A tryptophan set in a β-strand is the landmark of this site on a Helicobacter glycosyltransferase. A glutamate precedes it in the chain, and a nearby helix is rich in phenylalanines.

Target sequence: MQLPLISVITVVYNDITHIVETLDSVTAQDYPQIEYIIIDGASNDGTREKIMEYIVSNAVVDSRENTESQSRIYLTATHREKNFTFKFLSEADSGIYDAMNKGIDLATGEWCNFMNCGDRFYSSNTILELFTRFFVMCGGGGSSS

Starting minibinder, 93 residues: RLRIILKFFARKVDPGFEPISLEEAIEFVRENYSEESEELAAFLRELSSKAEELGFRFAVKVQEDEDGDKFLVVRMQRKDTGEVIFEIYILEN

This is the structural model for those sequences.
């Protein structure tokens, strides 16, 4: 049984008090291959900097693209210990659906999972348990090809 | 291409969910999704059957994006509390 890549997407705007809890809950997942996409709406309360600090402390940065004004930052990284990648985009948006669409556009996984800031998974096996219980036994879920 | 988006909930049920029947959803799939529509229809039937087997409430609705394009949202809930355990947004690229 092969488990597909799941893209987890967090959207956030000015939520410094909850962002690390959300980041921790995703990175703690035991699902075997995760692409973690974080879309920041150009936060100015420290959220942007906290996310970048978090990624650098857990992962090796693969690429970083900034506008000179830093109005847009795009950073990718590979987790040091897991089959787990980070994609972080920070730029102004026009609402939550705009941010969600940006995450979907960056996603390469067959499945996307939204875990927005202020939410958290119940446990470190949430994705694995629910996916295998409902989707692997259903014949593998949706197909992109 | 179909992209299936999962959203796991730990907290609040989103209000305003107006479900359609499974058969209406399957008809919507056949009329409105261009690729893999029979596979998607089979997926909806199987997921509904799994929900019934495991004692969860399966619901599906049509939702509209910012451009006016319509798509399906599936919601899975605990029957006893109404807690949404996940939603699936079914998008076509």
């Amino acid at each position: 049984m092969q488990l597909p890549l799941i893209s987890v997407i967090t959207v956030v705007y000015n939520d410094i008090t909850h962002i690390v809890e959300t980041l921790d809950s995703v990175t703690a997942q035991d699902y075997p291959q995760i692409e973690y996409i974080i879309i920041d709406g150009a936060s100015n309360d420290g959220t942007r900097e906290k996310i970048m600090e978090y990624i650098v402390s857990n992962a090796v940065v693969d690429s970083r693209e900034n506008t000179e004004s830093q109005s847009r930052i795009y950073l990718t990284a590979t987790h040091r210990e897991k089959n787990f990648t980070f994609k972080f985009l920070s730029e102004a948006d026009s609402g939550i659906y705009d941010a969600m669409n940006k995450g979907i556009d960056l996603a390469t996984g067959e499945w996307c999972n939204f875990m927005n800031c202020g939410d958290r998974f119940y446990s470190s096996n949430t994705i694995l348990e629910l996916f295998t219980r409902f989707f692997v036994m259903c014949g593998g879920g949706g197909s992109s090809s | 291409r179909l992209r299936i988006i999962l959203k796991f909930f730990a907290r609040k049920v989103d209000p305003g969910f107006e479900p359609i029947s499974l058969e209406e959803a399957i008809e919507f799939v056949r009329e409105n999704y261009s690729e893999e529509s029979e596979e998607l229809a089979a997926f909806l039937r199987e997921l509904s059957s799994k929900a019934e087997e495991l004692g969860f409430r399966f619901a599906v609705k049509v939702q509209e994006d910012e451009d006016g394009d319509k798509f399906l949202v599936v919601r899975m809930q605990r029957k006893d509390t109404g807690e949404v355990i996940f939603e699936i947004y079914i998008l076509e690229n």

All structures and outcomes here were computed rather than measured, with each effect judged by comparing predicted interfaces. Each mutant was built on, and compared with, the best design so far, called the reference.

## Mutant 1: positions 4 and 93

The first mutant changed isoleucine 4 to methionine in the binder's first strand and asparagine 93 to arginine at its C-terminus. Neither old residue had assignable contacts, because the starting design could not be placed reliably on the target.

The modelled interface improved greatly, and this mutant became the reference. Met4 lay against target Trp111 and formed backbone hydrogen bonds with Glu110 and Cys112, as paired strands do, while Arg93 found no consistent partner. Methionine's flexibility may have let the strand settle, although neither replacement was tested alone.

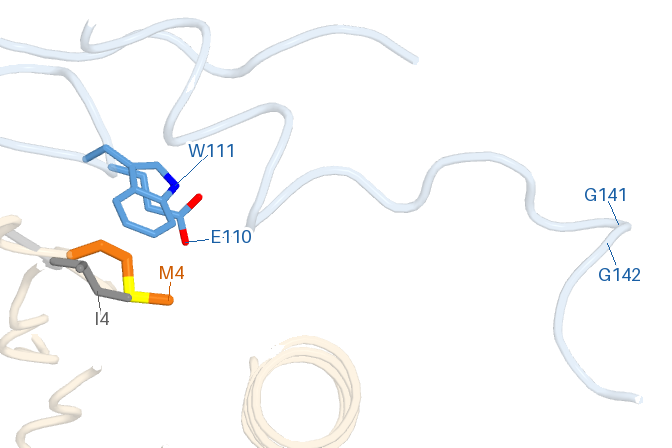
Isoleucine 4 to methionine, with the old side chain gray, the new one orange, and target Glu110, Trp111, Gly141 and Gly142 blue. These views use one predicted model apiece and draw its polar contacts as dashes; only those that persist from model to model count as bonds in the text.

## Mutant 2: positions 36 and 43

The binder's second helix received two replacements, glutamate 36 to methionine and phenylalanine 43 to isoleucine. Glu36 had sat near the like charge of target Glu110, and Phe43 against Trp111 and Phe135.

This was a far poorer predicted binder, with no reliable placement, and it was discarded. Removing a repulsion should help, so suspicion fell on isoleucine, whose short, β-branched side chain may have fitted the aromatic pair badly.

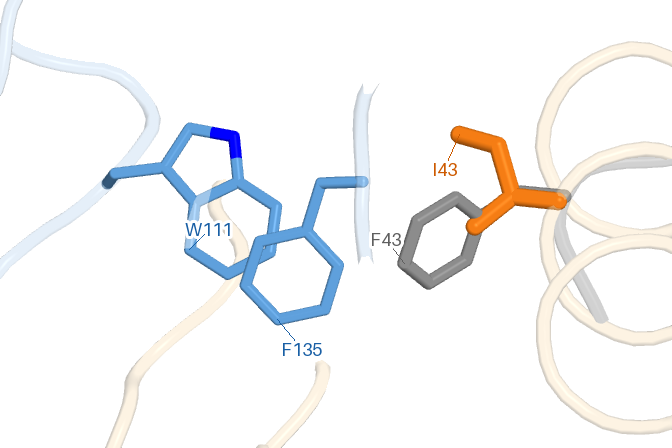
Phenylalanine 43 to isoleucine, laid onto the earlier pose beside target Trp111 and Phe135.

## Mutant 3: positions 43, 46 and 56

Next came phenylalanine 43 to methionine and glutamate 46 to asparagine in the same helix, with phenylalanine 56 to tyrosine in the following loop. On the target, Phe43 had touched Trp111 and Phe135, Glu46 had met Met137, and Phe56 had rested on Arg133 and Phe134.

The result was a better predicted binder, and all three were kept. Met43 retained both aromatic partners, Asn46 only grazed Met137, and Tyr56 stayed on Phe134 while hydrogen-bonding to Arg133. Binder Leu6 and Phe86 lost touch with Phe135. The new hydrogen bond plausibly helped, but its share could not be separated.

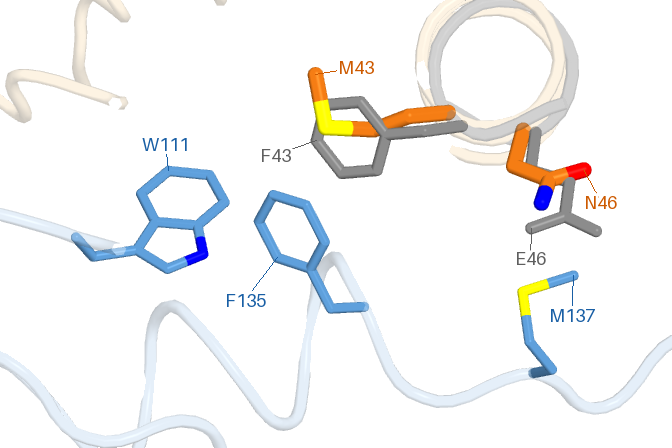
Phenylalanine 43 to methionine and glutamate 46 to asparagine, with target Trp111, Phe135 and Met137.

## Mutant 4: position 9

The loop after the first strand received phenylalanine 9 to arginine. The old ring had only brushed target Tyr122.

The modelled interface was essentially unchanged, and the reference stood. Arg9 made no lasting contact, while binder Arg3 shifted from target Ala107 to Cys112. Position 9 probably had little to lose.

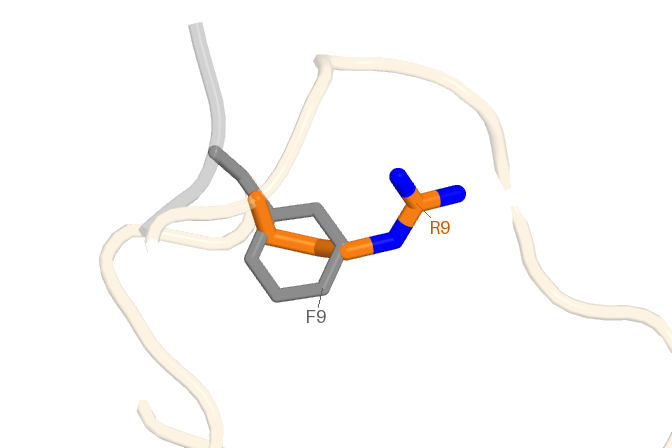
Phenylalanine 9 to arginine, with no target residue near enough to draw.

## Mutant 5: position 6

Changing leucine 6 to isoleucine moved a side-chain branch in the first strand. Leu6 had nestled among target Trp111, Leu130 and Phe131, its backbone hydrogen-bonded to Cys112 and Asn113.

The modelled interface deteriorated, so leucine stayed. Ile6 kept the hydrogen bonds and most of the packing, but touched Asn113 in place of Phe131. Branching closer to the backbone probably left this hydrophobic recess less well filled, a reminder that isomers are not interchangeable.

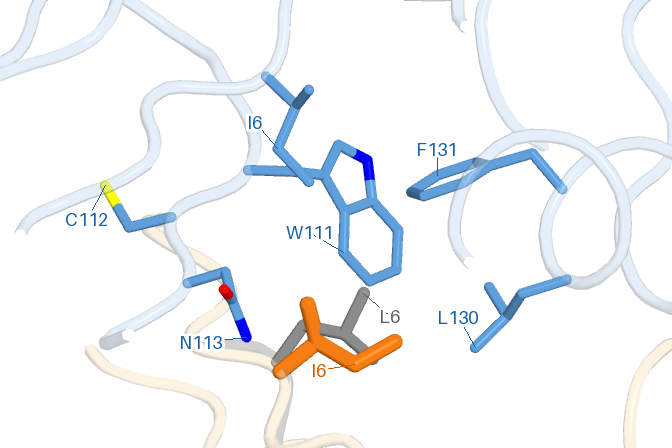
Binder leucine 6 to isoleucine, with target Trp111, Cys112, Asn113, Leu130 and Phe131.

## Mutant 6: position 50

The sole replacement was lysine 50 to phenylalanine, in the second helix, where the lysine had lain against target Phe134.

Predicted binding was far poorer, and the mutant was dropped. It could no longer be placed reliably, leaving no contacts to explain the loss. Perhaps a rigid ring could not fit where a slender, flexible chain had.

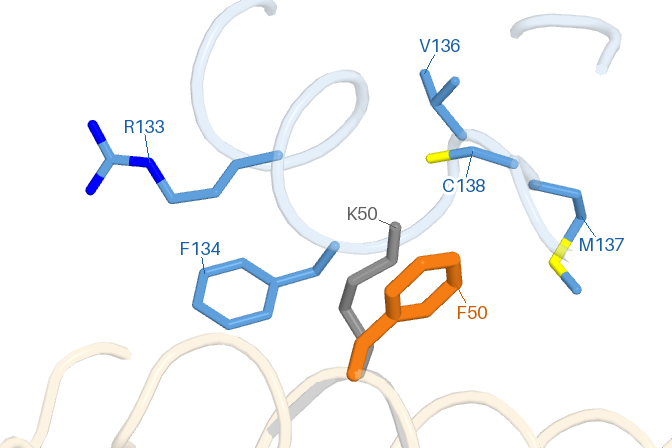
Lysine 50 to phenylalanine, laid onto the earlier pose near target Arg133, Phe134 and Met137.

## Mutant 7: positions 3 and 86

Arginine 3 to methionine in the first strand accompanied phenylalanine 86 to methionine in the fourth. Arg3 had hydrogen-bonded to the backbone of target Ile104 and Ala107, and Phe86 had covered Leu130 and Phe134.

The modelled interface deteriorated severely, leaving no trustworthy arrangement, and neither replacement was kept. Methionine's side chain cannot donate arginine's hydrogen bonds or supply phenylalanine's flat face, so either loss could have been responsible.

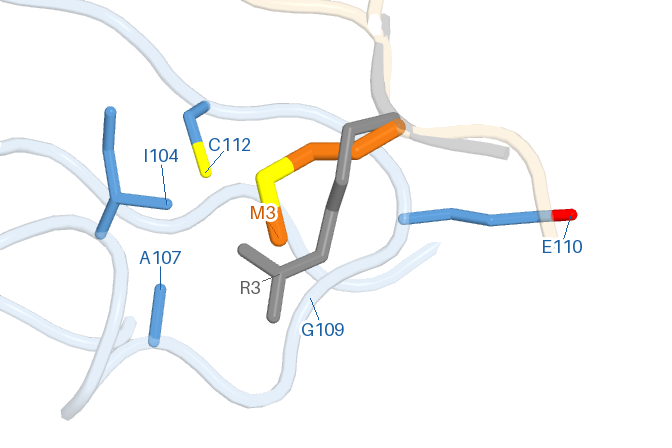
Arginine 3 to methionine, with target Ile104, Ala107, Gly109, Glu110 and Cys112.

## Mutant 8: positions 1 and 3

This mutant combined arginine 1 to tyrosine with arginine 3 to asparagine. The N-terminal Arg1 had lacked a regular partner, whereas Arg3 had reached the backbone of target Ile104 and Ala107.

It was a far poorer predicted binder, without a dependable placement, and was set aside. Asparagine may have been too short to span the same gap. Both mutants lacking Arg3 had now lost their placement, which suggested that it mattered, though neither isolated it.

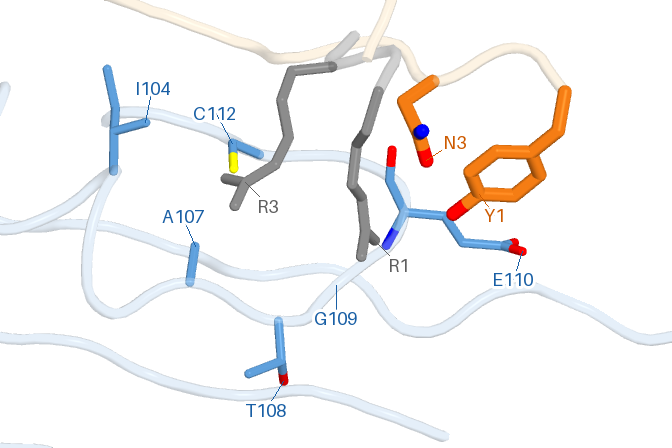
Arginine 3 to asparagine and arginine 1 to tyrosine, with target Ile104, Ala107, Thr108 and Glu110.

## Mutant 9: position 39

Glutamate 39 to arginine reversed a charge on the second helix. The glutamate had made no persistent contact with the target.

The modelled interface improved, and Arg39 entered the reference. It formed a salt bridge with target Glu110. Because this replacement came alone, the gain could be assigned to it, most likely through that pairing of opposite charges.

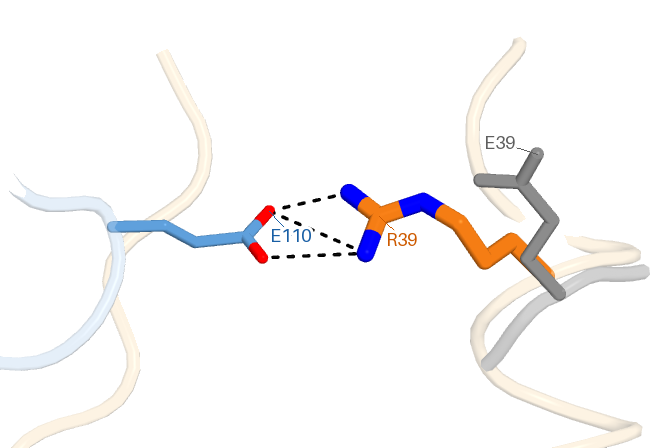
Glutamate 39 to arginine, with target Glu110.

## Mutant 10: position 10

In the loop after the first strand, alanine 10 to proline replaced a residue that had only skimmed target Tyr122.

A better predicted binder resulted, and it became the reference. Pro10 had no regular partner itself, but binder Phe9 now rested on target Tyr122, and Asn46 on Met137. Proline restricts backbone motion, so it may have helped indirectly by steadying the loop.

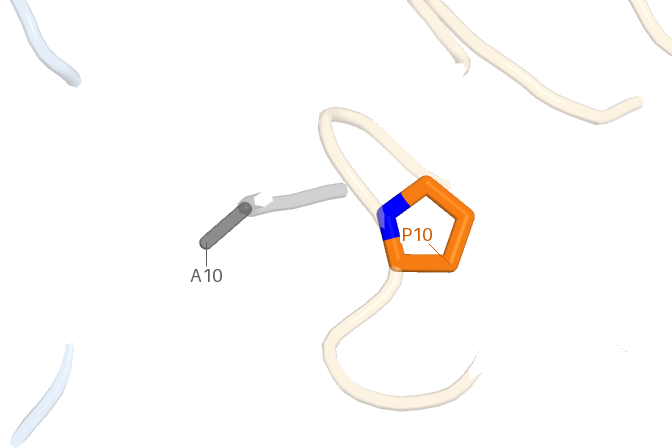
Alanine 10 to proline, with the old binder laid onto the new pose and no target residue near enough to draw.

## Mutant 11: position 9

With the ring at position 9 now lying on target Tyr122, the next replacement was phenylalanine 9 to methionine.

Predicted binding stayed about level, and phenylalanine was retained. Met9 also lay on Tyr122, although binder Asn46 slipped off Met137. This contact apparently did not require an aromatic ring.

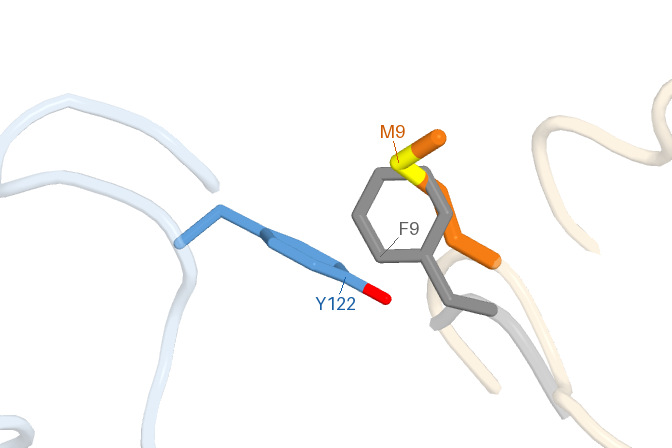
Phenylalanine 9 to methionine, with target Tyr122.

## Mutant 12: positions 4, 8 and 42

The first strand took methionine 4 to valine and phenylalanine 8 to lysine, and the second helix alanine 42 to arginine. Met4 had touched target Trp111, Phe8 had sat among Asn113, Phe121, Thr126, Ile127 and Leu130, and Ala42 had lacked a partner.

The modelled interface deteriorated sharply, and all three were rejected. Val4 preserved the strand pairing and the Trp111 contact, and Arg42 grazed Ser145, but Lys8 held only Thr126. A charge in a largely hydrophobic pocket was the likeliest cause.

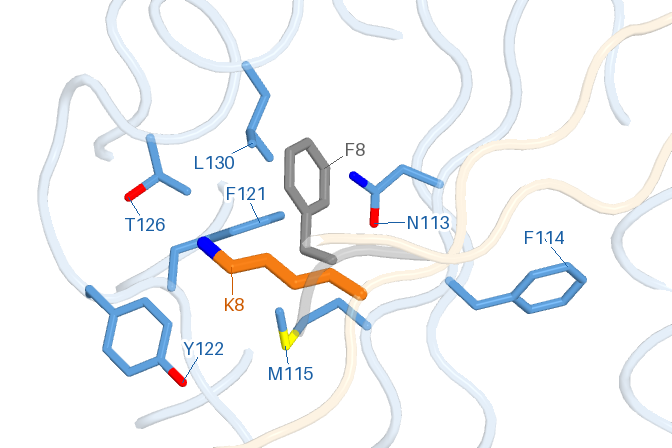
Phenylalanine 8 to lysine, with target Asn113, Phe121, Thr126 and Leu130.

## Mutant 13: positions 1, 2 and 8

Here the replacements were arginine 1 to leucine, leucine 2 to tyrosine and phenylalanine 8 to tyrosine. Arg1 had brushed target Ala107 and Thr108, Leu2 had grazed Glu110, and Phe8 had occupied the pocket by Phe121.

The mutant proved a far poorer predicted binder and went no further. Leu1 had no lasting contact, and Tyr2 still only grazed Glu110. Tyr8 kept Phe121 and Thr126 but lost Asn113, Ile127 and Leu130. Its hydroxyl may have been costly to bury, though the other replacements could have contributed.

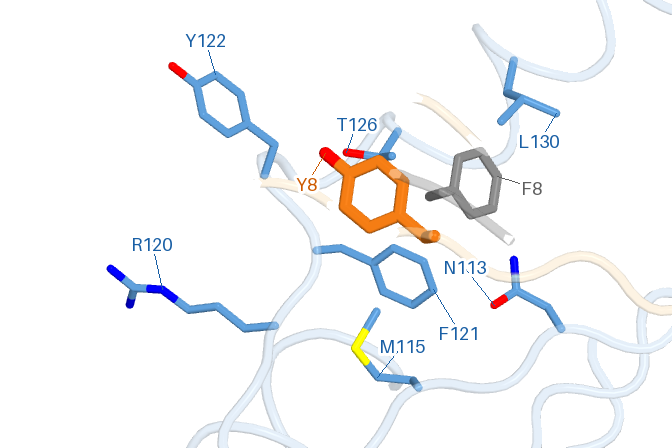
Phenylalanine 8 to tyrosine, with target Asn113, Phe121, Thr126 and Leu130.

## Mutant 14: positions 5, 6 and 11

Isoleucine 5 to tyrosine, leucine 6 to serine and arginine 11 to histidine altered the first strand and its loop. Ile5 had touched target Phe114, Leu6 had met Trp111 and Phe131, and Arg11 had formed a salt bridge with Asp119.

A large deterioration of the modelled interface left the reference in place. Tyr5 moved to Ile104 and Cys112, and His11 scarcely reached Asp119. Ser6 gained hydrogen bonds along the target strand but lost its aromatic neighbours. The added bonds seemingly could not repay the lost packing and salt bridge.

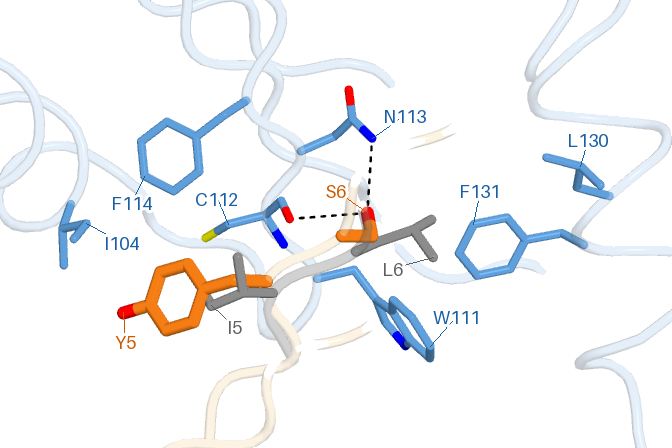
Leucine 6 to serine and isoleucine 5 to tyrosine, with target Ile104, Trp111, Cys112, Phe114 and Phe131.

## Mutant 15: positions 50 and 88

Lysine 50 to arginine in the second helix was paired with isoleucine 88 to valine in the fourth strand. The old residues had touched target Phe134 and Trp111, respectively.

The modelled interface held roughly steady, and neither was adopted. Arg50 traded the Phe134 contact for a hydrogen bond to the Arg133 backbone, while Val88 still reached Trp111. Taken with the phenylalanine result, this suggested that position 50 suited a long, flexible, positive side chain.

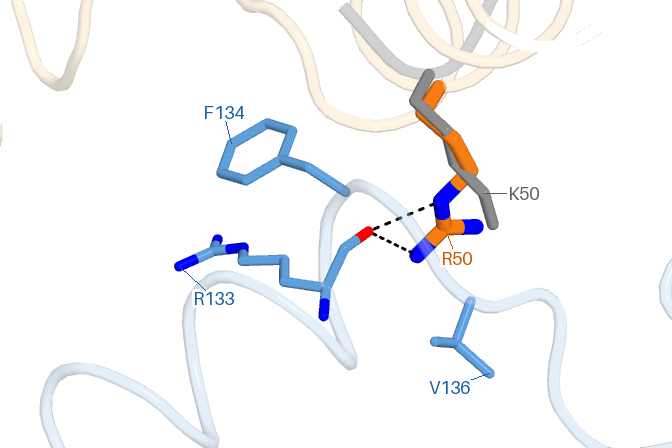
Lysine 50 to arginine, with target Arg133, Phe134 and Val136.

## Mutant 16: positions 2 and 54

Leucine 2 to methionine came with leucine 54 to lysine. Leu2 had lightly touched target Glu110, while Leu54, late in the second helix, had leaned on Arg133 and Phe134.

The pair made a poorer predicted binder and was dropped. Met2 behaved much like leucine, but Lys54 lost its hold on the target. Repulsion from Arg133 and reduced hydrophobic cover for Phe134 were plausible reasons.

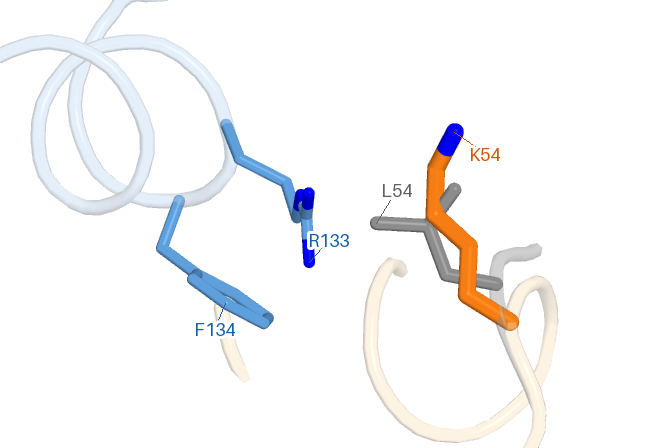
Leucine 54 to lysine, with target Arg133 and Phe134.

## Mutant 17: positions 8 and 48

This mutant carried phenylalanine 8 to leucine and serine 48 to glutamine. Phe8 had contacted target Asn113, Phe121, Thr126, Ile127 and Leu130, while Ser48, in the second helix, had lacked a stable partner.

The modelled interface improved, and both were carried forward. Leu8 touched just Phe121 and Leu130, and Gln48 nothing consistently, so the contacts did not explain the gain. Unlike lysine or tyrosine, leucine kept position 8 wholly nonpolar and may have fitted more easily than phenylalanine. Glutamine may also have stabilized the helix.

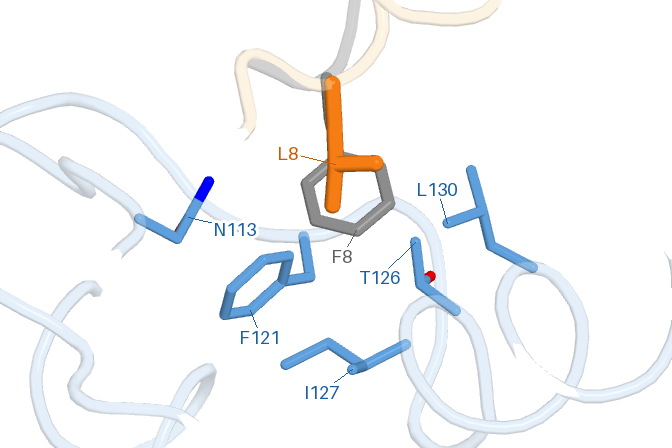
Phenylalanine 8 to leucine, with target Asn113, Phe121, Thr126, Ile127 and Leu130.

## Mutant 18: positions 2 and 46

Leucine 2 to phenylalanine was combined with asparagine 46 to aspartate. Leu2 had skimmed target Glu110, and Asn46 was by now hydrogen-bonded to the backbone of Phe134.

This was a poorer predicted binder, and the reference was retained. Phe2 lay against Glu110, but Asp46 lost the hydrogen bond and merely brushed Met137, and binder Arg3 lost a bond to the target's Gly109 backbone. A charged aspartate side chain cannot donate to a backbone carbonyl, which may explain part of the decline.

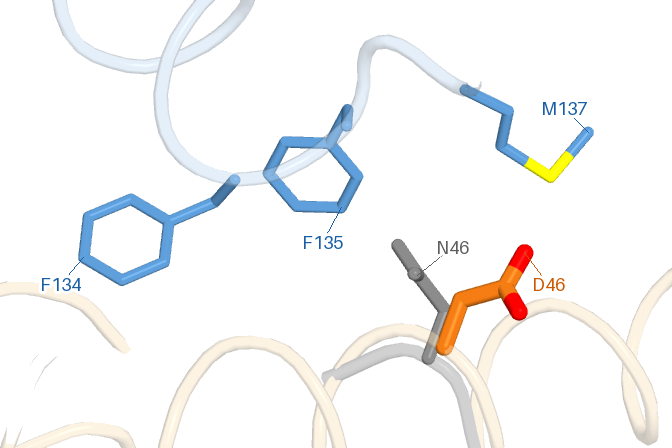
Asparagine 46 to aspartate, with target Phe134, Phe135 and Met137.

## What the predictions favored

The best design was mutant 17, a far better predicted binder than the start. It carried the new residues Met4, Leu8, Pro10, Arg39, Met43, Asn46, Gln48, Tyr56 and Arg93.

Final sequence: RLRMILKLFPRKVDPGFEPISLEEAIEFVRENYSEESERLAAMLRNLQSKAEELGYRFAVKVQEDEDGDKFLVVRMQRKDTGEVIFEIYILER

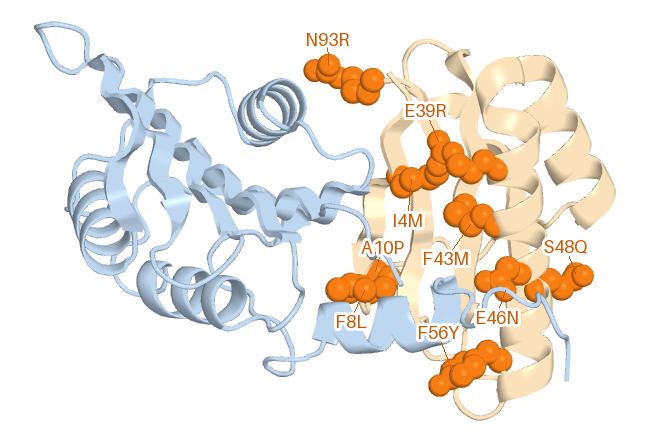
The final complex, with the target pale blue, the binder pale orange and side chains that differ from the start as orange spheres.

The predictions favored a binder strand paired, through positions 4 and 6, with the target backbone around Trp111. Its side chains were nonpolar: methionine at 4 on Trp111, isoleucine at 5 on Phe114, and leucines at 6 and 8 against Phe121, Leu130 and Phe131. Binder Met43, Leu47, Leu54, Tyr56, Met76, Phe86 and Ile88 formed a further hydrophobic surface over target Phe134 and Phe135.

Around this core, the favored polar residues had specific partners. Binder Arg39 paired with target Glu110, the best-isolated example, as did Arg11 with Asp119 and Arg93 with Asp105. Arg3 and Asn46 hydrogen-bonded to the target backbone, and Tyr56 to Arg133. Proline was favored at 10 and a flexible positive residue at 50, while position 9 was tolerant.

The predictions argued directly against isoleucine at 6 and phenylalanine at 50. Less certainly, because the replacements came in groups, they disfavored polar groups at 6 or 8, isoleucine at 43, aspartate at 46, lysine at 54 and the loss of Arg3.